# Side-chain requirements of a minibinder against a bacterial corrinoid adenosyltransferase

This site on a bacterial corrinoid adenosyltransferase poses a problem of mixed chemistry. Its helices and loops present aliphatic and aromatic side chains among acidic and basic ones, so a binder must cover nonpolar surface while compensating any polar groups that it strips of water.

The target sequence is: MKTFNKRGDGGETSLLYGGRVPKNDPHCEAYGTIDEAVSALGLARALVRKERVQDILQDIQPELFIVGSEMATLAEQYHKLAAKHRVVTEEMVDRLETIIEELEGDMEMPKTFIMPGASPGAAALDLARTIIRRAERRAVALKKQNMLSNERVLHYLNRLADLIYTLARYEEG

The starting design, a helical minibinder of 82 residues, is: DEKIDELVEKIYSILKNSKGKTNLEVFAEIAQPFLDFLSEKQDGEAIYQLAGALAWEVVEKLRGEPDYEKLKELVDFLASDD

Folding the sequences together gives this model.
């Protein structure tokens, strides 16, 4: 693939399995925010010092492409995407919960307000968390318009924000 | 068909030669062939998401035990998705 072509210069783009939409369509806002979250997690992975945090992020970062592909697919085309378990599943959500529980077992969670910024890695994780929460709001917008076929996306993003919060606290301690 | 077979062979070779690499390194190597294949069928930035999703599925399911027939099964739907 070349670095650029000019097909998107008119302010429109193609969604997966068909459909051209304006680049500010709710689908584009949603998967664009997922793409931003992947970049923010990449920054965090580059800055964190604890290997355990790095290892967890290595598996989470690419998993977000599954979420992004769902958000880039029109509801009427969702069945084409979902045919082979390339969509968010309960197992994916459960895995996030398991990681959180393991981390909590190895630390004490703070009971007071935390101001982000204690270290570069923890600060980057906190930024990524807020971007993931924005992605969740974009997924809610899709759901309100009957454009989100898989509600587990909402569960996943909500839980991922919890995991990233936990990772930031773990990285600090 | 021929393009699907070429894609499968390229990805299988990446998997077979992946010892010592991190999952993200293997992911990136696999994502590029998927992206190249998809970009011939449609334009837009959405294919980036699908290429990554497919690449991660391959890493998760097949890196530990590469299997040509399972890989072909995972990607054959691309030939029928029109």
């Amino acid at each position: 693939m070349k670095t650029f072509n000019k097909r998107g210069d008119g302010g429109e783009t193609s969604l997966l399995y068909g459909g051209r939409v304006p680049k500010n369509d709710p689908h584009c806002e949603a998967y664009g925010t997922i793409d931003e979250a992947v970049s923010a997690l990449g920054l965090a992975r580059a800055l964190v010092r604890k290997e355990r945090v790095q290892d967890i992020l290595q598996d989470i970062q690419p998993e977000l492409f599954i979420v992004g592909s769902e958000m880039a697919t029109l509801a009427e085309q969702y069945h084409k995407l979902a045919a082979k378990h390339r969509v968010v599943t309960e197992e994916m959500v459960d895995r996030l919960e398991t990681i959180i529980e393991e981390l909590e077992g190895d630390m004490e969670m703070p009971k007071t307000f935390i101001m982000p910024g204690a270290s570069p890695g923890a600060a980057a994780l906190d930024l990524a968390r807020t971007i993931i929460r924005r992605a969740e709001r974009r997924a809610v917008a899709l759901k309100k318009q009957n454009m989100l076929s898989n509600e587990r996306v909402l569960h996943y993003l909500n839980r991922l924000a919890d995991l990233i919060y936990t990772l930031a606290r773990y990285e600090e301690g | 068909d021929e393009k699907i077979d070429e894609l499968v062979e390229k990805i299988y070779s990446i998997l077979k030669n992946s010892k010592g690499k991190t999952n993200l390194e293997v992911f990136a190597e696999i994502a590029q062939p998927f992206l190249d294949f998809l970009s011939e069928k449609q334009d837009g930035e959405a294919i980036y998401q699908l290429a990554g999703a497919l690449a991660w599925e391959v890493v998760e399911k097949l890196r530990g035990e590469p299997d040509y027939e399972k890989l072909k099964e995972l990607v054959d739907f691309l030939a029928s998705d029109d």

All structures and changes in binding described here are computed, and none is confirmed by measurement. Each mutant is made from and compared with the reference, the best design up to that point. Mutations always refer to the binder.

1. Q49->H alters a helix 3 glutamine that lies against target Y31, G68 and S69. I read the prediction as a gain for binding. The histidine keeps these neighbours, reaches target I34 and D35, and hydrogen bonds to the backbone of Y31. A rigid, polar ring probably fills this space better than a flexible amide. This mutant becomes the reference.

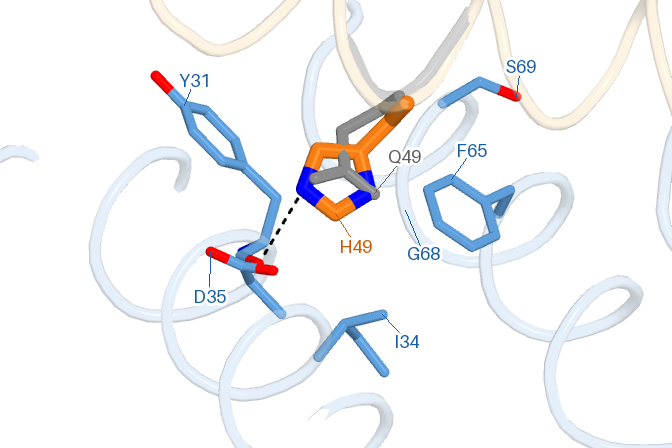
Q49->H beside target Y31, I34, D35, G68 and S69, with the old side chain gray, the new one orange and target residues blue. These views use one predicted model apiece and draw its polar contacts as dashes; the text goes by what most predictions agree on, which may be fewer bonds.

2. Q32->E places a charge on helix 2, where the glutamine only grazes target M1. With it in place, the binder is predicted to match the reference. The glutamate finds no lasting partner, which suggests that the position contributes little, and Q32 stays.

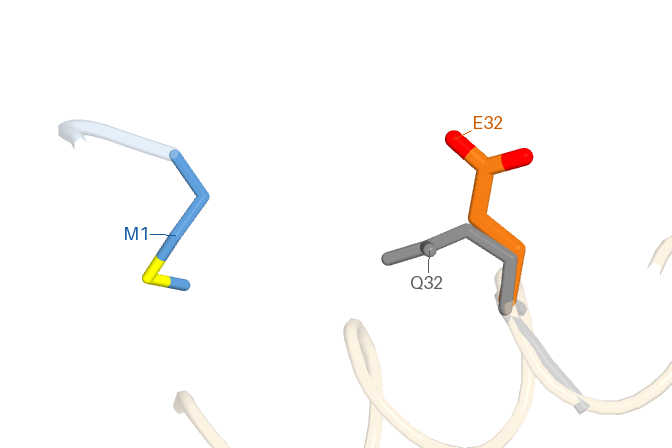
Q32->E near target M1.

3. D43->A truncates a loop aspartate that rests against target R7, hydrogen bonds to S14 and forms a salt bridge with R20. The mutation makes predicted binding weaker. Alanine retains only the contact with R7, so the missing polar interactions of the carboxylate are the likely cost.

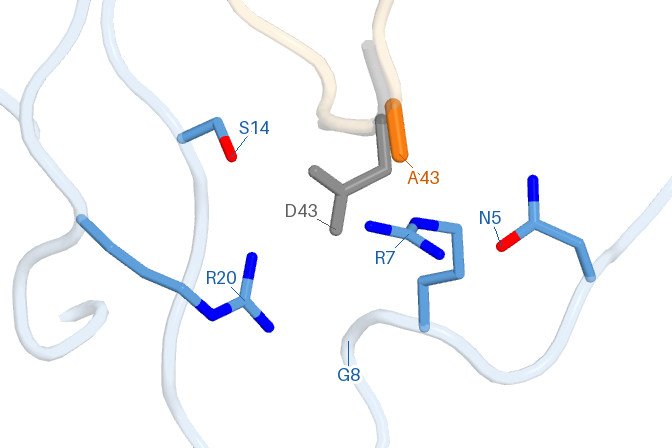
D43->A among target R7, S14 and R20.

4. F27->Y adds a hydroxyl to a helix 2 ring seated on target P62 and F65. The computed result is a loss for binding. Tyrosine touches the same residues, so the contacts do not explain the difference. One possibility is that the hydroxyl loses water on this nonpolar patch without gaining a partner.

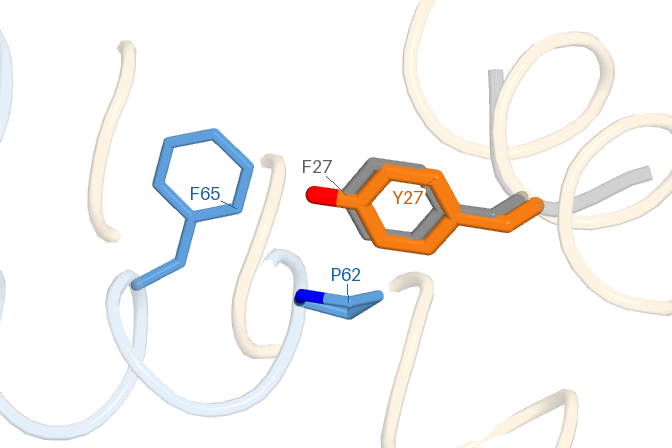
F27->Y against target P62 and F65.

5. L74->M exchanges a helix 4 leucine that has no persistent contact with the target. The mutant is expected to perform about as well as the reference. Methionine also stays clear of the target, consistent with a position outside the interface, and the leucine is kept.

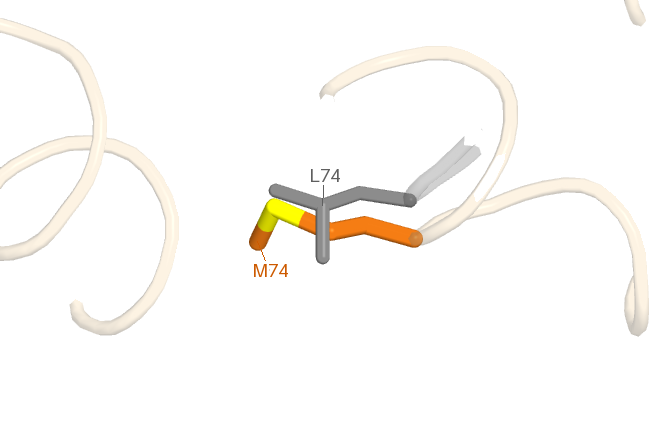
L74->M, with no target residue close enough to show.

6. I47->F enlarges a helix 3 residue that just brushes target L16. This weakens modelled binding. The ring settles against L16, but binder Q42 loses its hydrogen bond to the backbone of target L15. The added bulk may gain its contact by displacing the neighbouring binder loop.

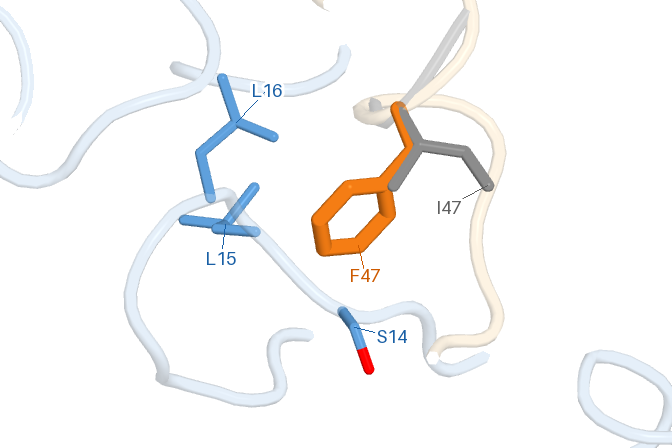
I47->F beside target S14, L15 and L16.

7. L54->I moves the branch point of a helix 3 side chain that leans on target H85. I take the prediction as a non-event for binding. Isoleucine meets the same histidine, so this contact appears to accept either shape. The reference is unchanged.

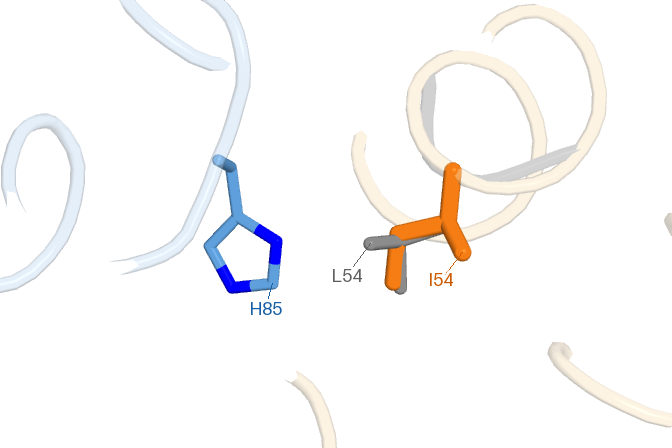
L54->I next to target H85.

8. F77->K replaces a helix 4 phenylalanine that contacts target A83 and K84. With lysine in place, the binder is predicted to outperform the reference. The lysine touches only K84, while binder L24 regains contact with target Q58, as it also does in mutants that bring no benefit. The contacts therefore leave the gain unexplained, although a flexible, hydrated side chain may suit this edge better than a ring. The new reference carries Q49->H + F77->K.

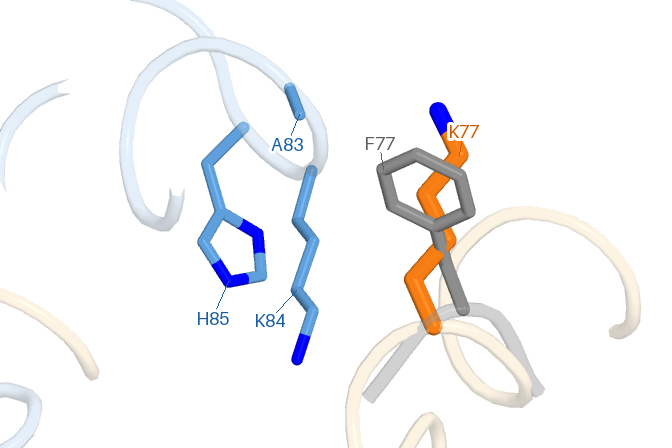
F77->K near target A83, K84 and H85.

9. K77->Y puts a phenol ring in place of that lysine, which lies against target K84. Predicted binding becomes weaker, even though the tyrosine touches target A83 and K84 and forms hydrogen bonds with both. Since phenylalanine also trails lysine, an aromatic ring here seems to carry a cost that extra contacts do not repay.

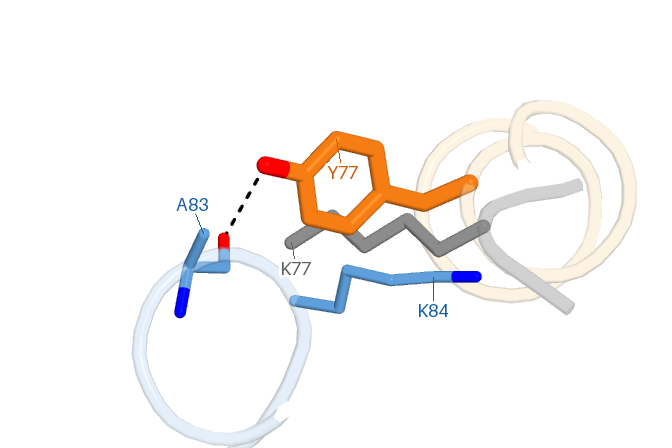
K77->Y alongside target A83 and K84.

10. E45->M removes a charge from helix 3, at a residue in marginal contact with target T13 and Y31. The computed effect on binding is negligible. Methionine only skims those residues and target D35. New contacts elsewhere, including those of binder D81 with target Y17 and H85, bring no evident benefit, and E45 stays.

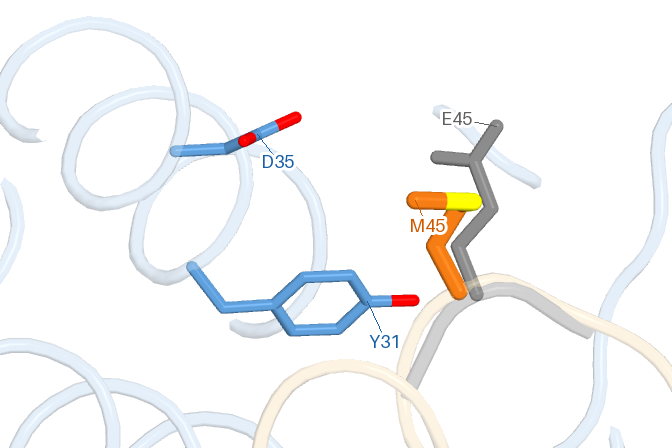
E45->M near target Y31 and D35.

11. S80->V changes a loop serine whose backbone hydrogen bonds to target K84. The modelled binder is on a par with the reference. Valine makes no stable target contact, but binder K77 now bonds to the backbone of K84, perhaps offsetting the loss. The serine is retained.

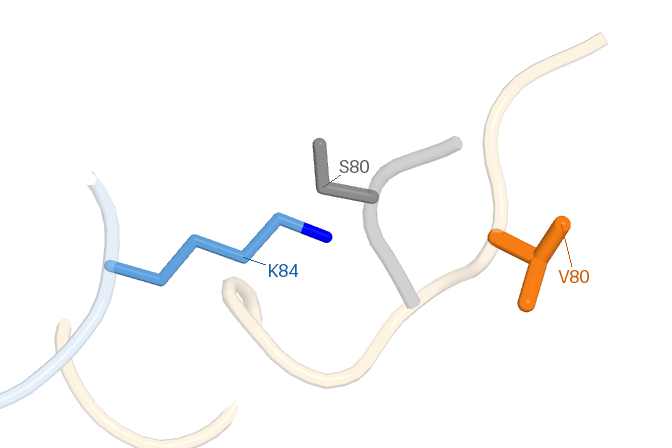
S80->V beside target K84.

12. A46->T introduces a branched, polar side chain where a helix 3 alanine fits against target L15 and L16. It is predicted to weaken binding. Threonine adds contacts with target Y31 and A72 and a hydrogen bond to the backbone of S14, but binder H49 loses its bond to the Y31 backbone. The larger residue probably disturbs the seating of the histidine one helical turn away.

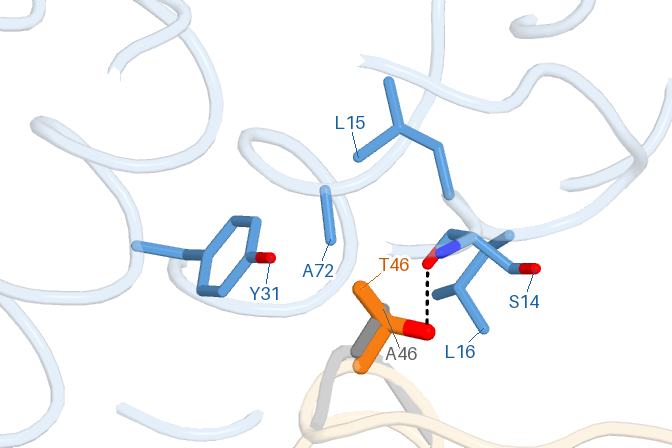
A46->T among target S14, L15, L16, Y31 and A72.

13. L24->V shortens a helix 2 leucine lying on target R45, Q58 and P62. As I read it, predicted binding neither gains nor loses. Valine keeps these neighbours and bonds to Q58 through its backbone. Binder N23 gains a hydrogen bond to target D59, while binder D43 loses the salt bridge it makes with target R7 in the current reference. These shifts may cancel, and L24 stays.

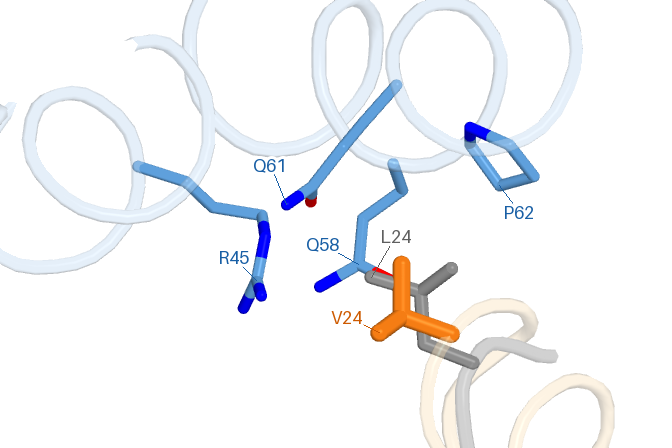
L24->V against target R45, Q58, Q61 and P62.

14. L50->V trims a helix 3 leucine that contacts target L16 and H85. With valine in place, the binder is expected to underperform the reference. Both contacts persist, but binder H49 trades its hydrogen bond to the backbone of target Y31 for one to D35. The shorter side chain may let the helix settle into a less favorable position.

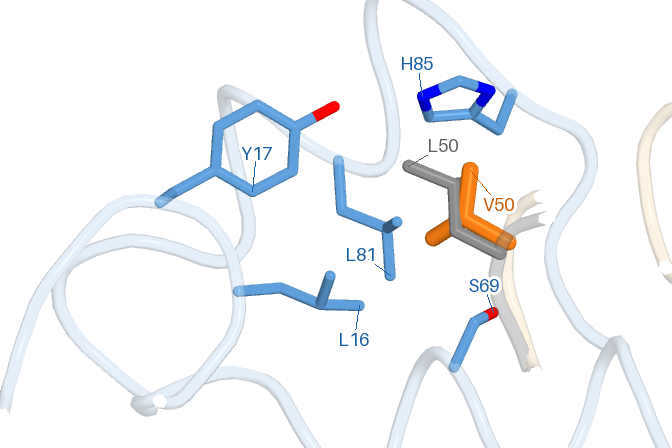
L50->V near target L16, Y17, L81 and H85.

15. K61->M neutralizes a helix 3 lysine that scarcely reaches target R86. It makes no appreciable difference to computed binding. Methionine has no regular target partner, suggesting a peripheral position. Elsewhere, binder L35 meets target M1, and the bridge from binder D43 to target R7 lapses. The mutation is not carried forward.

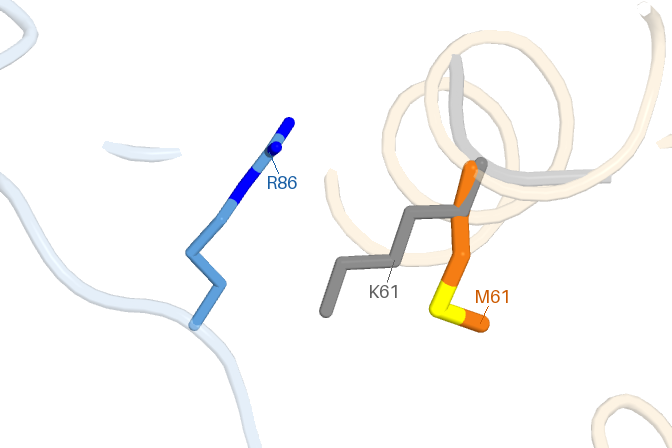
K61->M near target R86.

16. L50->Y substitutes an aromatic residue for the leucine against target L16 and H85. The prediction is a loss for binding. Tyrosine additionally reaches target L81 and hydrogen bonds to Y17, while binder D43 loses its salt bridge with target R7. Taken with the valine mutant, this suggests that the size and shape of leucine best preserve the surrounding interactions.

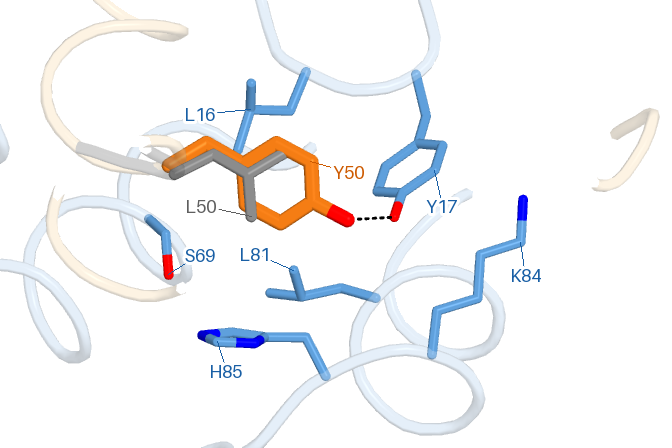
L50->Y among target L16, Y17, L81 and H85.

17. D43->K reverses the charge of the loop aspartate paired with target R7. The mutant is predicted to fall short of the reference. Lysine still lies against R7 but cannot form the salt bridge, and may be repelled by it. The alanine and lysine mutants together point to a need for negative charge here.

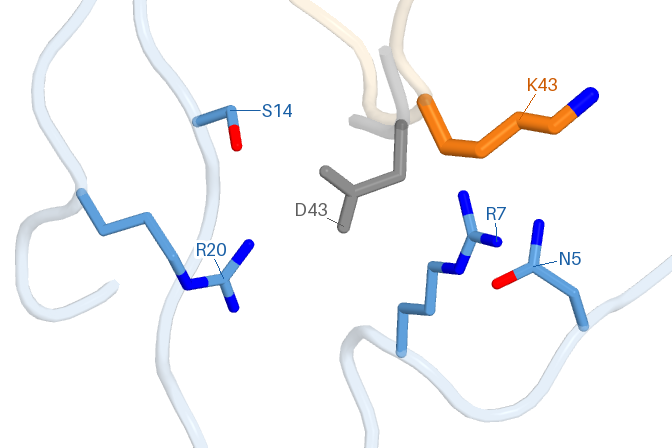
D43->K beside target R7, S14 and R20.

18. Q42->N shortens a loop amide that hydrogen bonds to the backbone of target L15. Modelled binding is essentially no different. Asparagine makes the same bond, while binder A46 exchanges contact with target L15 for Y31. Either amide appears adequate, and Q42 stays.

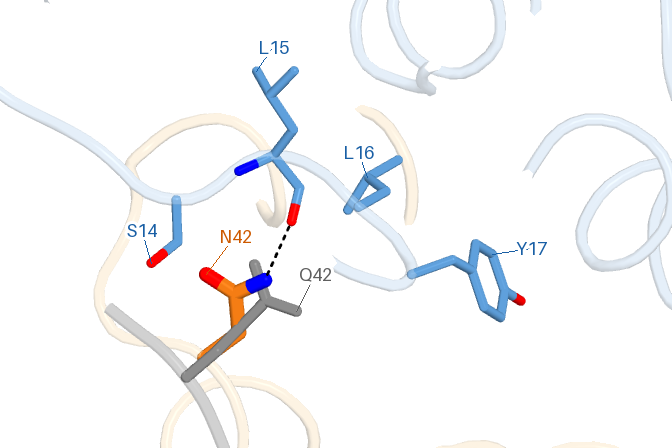
Q42->N alongside target S14, L15, L16 and Y17.

The best design overall carries Q49->H + F77->K. It is predicted to bind far better than the starting design, and its interface is modelled with confidence.

Its sequence is: DEKIDELVEKIYSILKNSKGKTNLEVFAEIAQPFLDFLSEKQDGEAIYHLAGALAWEVVEKLRGEPDYEKLKELVDKLASDD

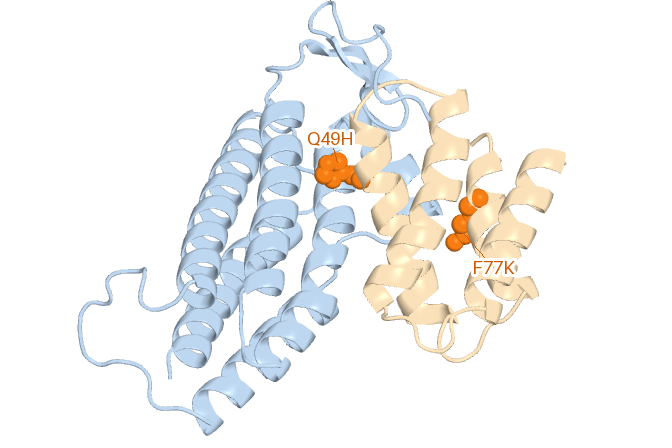
The final complex, with the target pale blue, the binder pale orange and the side chains from Q49->H + F77->K as orange spheres.

The predictions favor an interface built on binder helix 3, with histidine at position 49 bonding to the backbone of target Y31. Around it, they prefer a small alanine at 46, isoleucine over phenylalanine at 47, and leucine at 50, all near target L16. The preceding binder loop is best served by an acid at 43, facing the target's arginines, and accepts either amide at 42. On helix 2, phenylalanine at 27 suits target P62 and F65, and position 24 takes leucine or valine. Binder A53 and W56 cover the same target helix, although their preferences are untested. Position 77 favors lysine over either aromatic residue tried.

The changes to avoid, on these predictions, are removing the charge at binder position 43, adding a hydroxyl at 27, enlarging 46 or 47, and making 50 smaller or larger. Extra contacts alone are a poor guide at this site, particularly when they come at the expense of an existing hydrogen bond or salt bridge.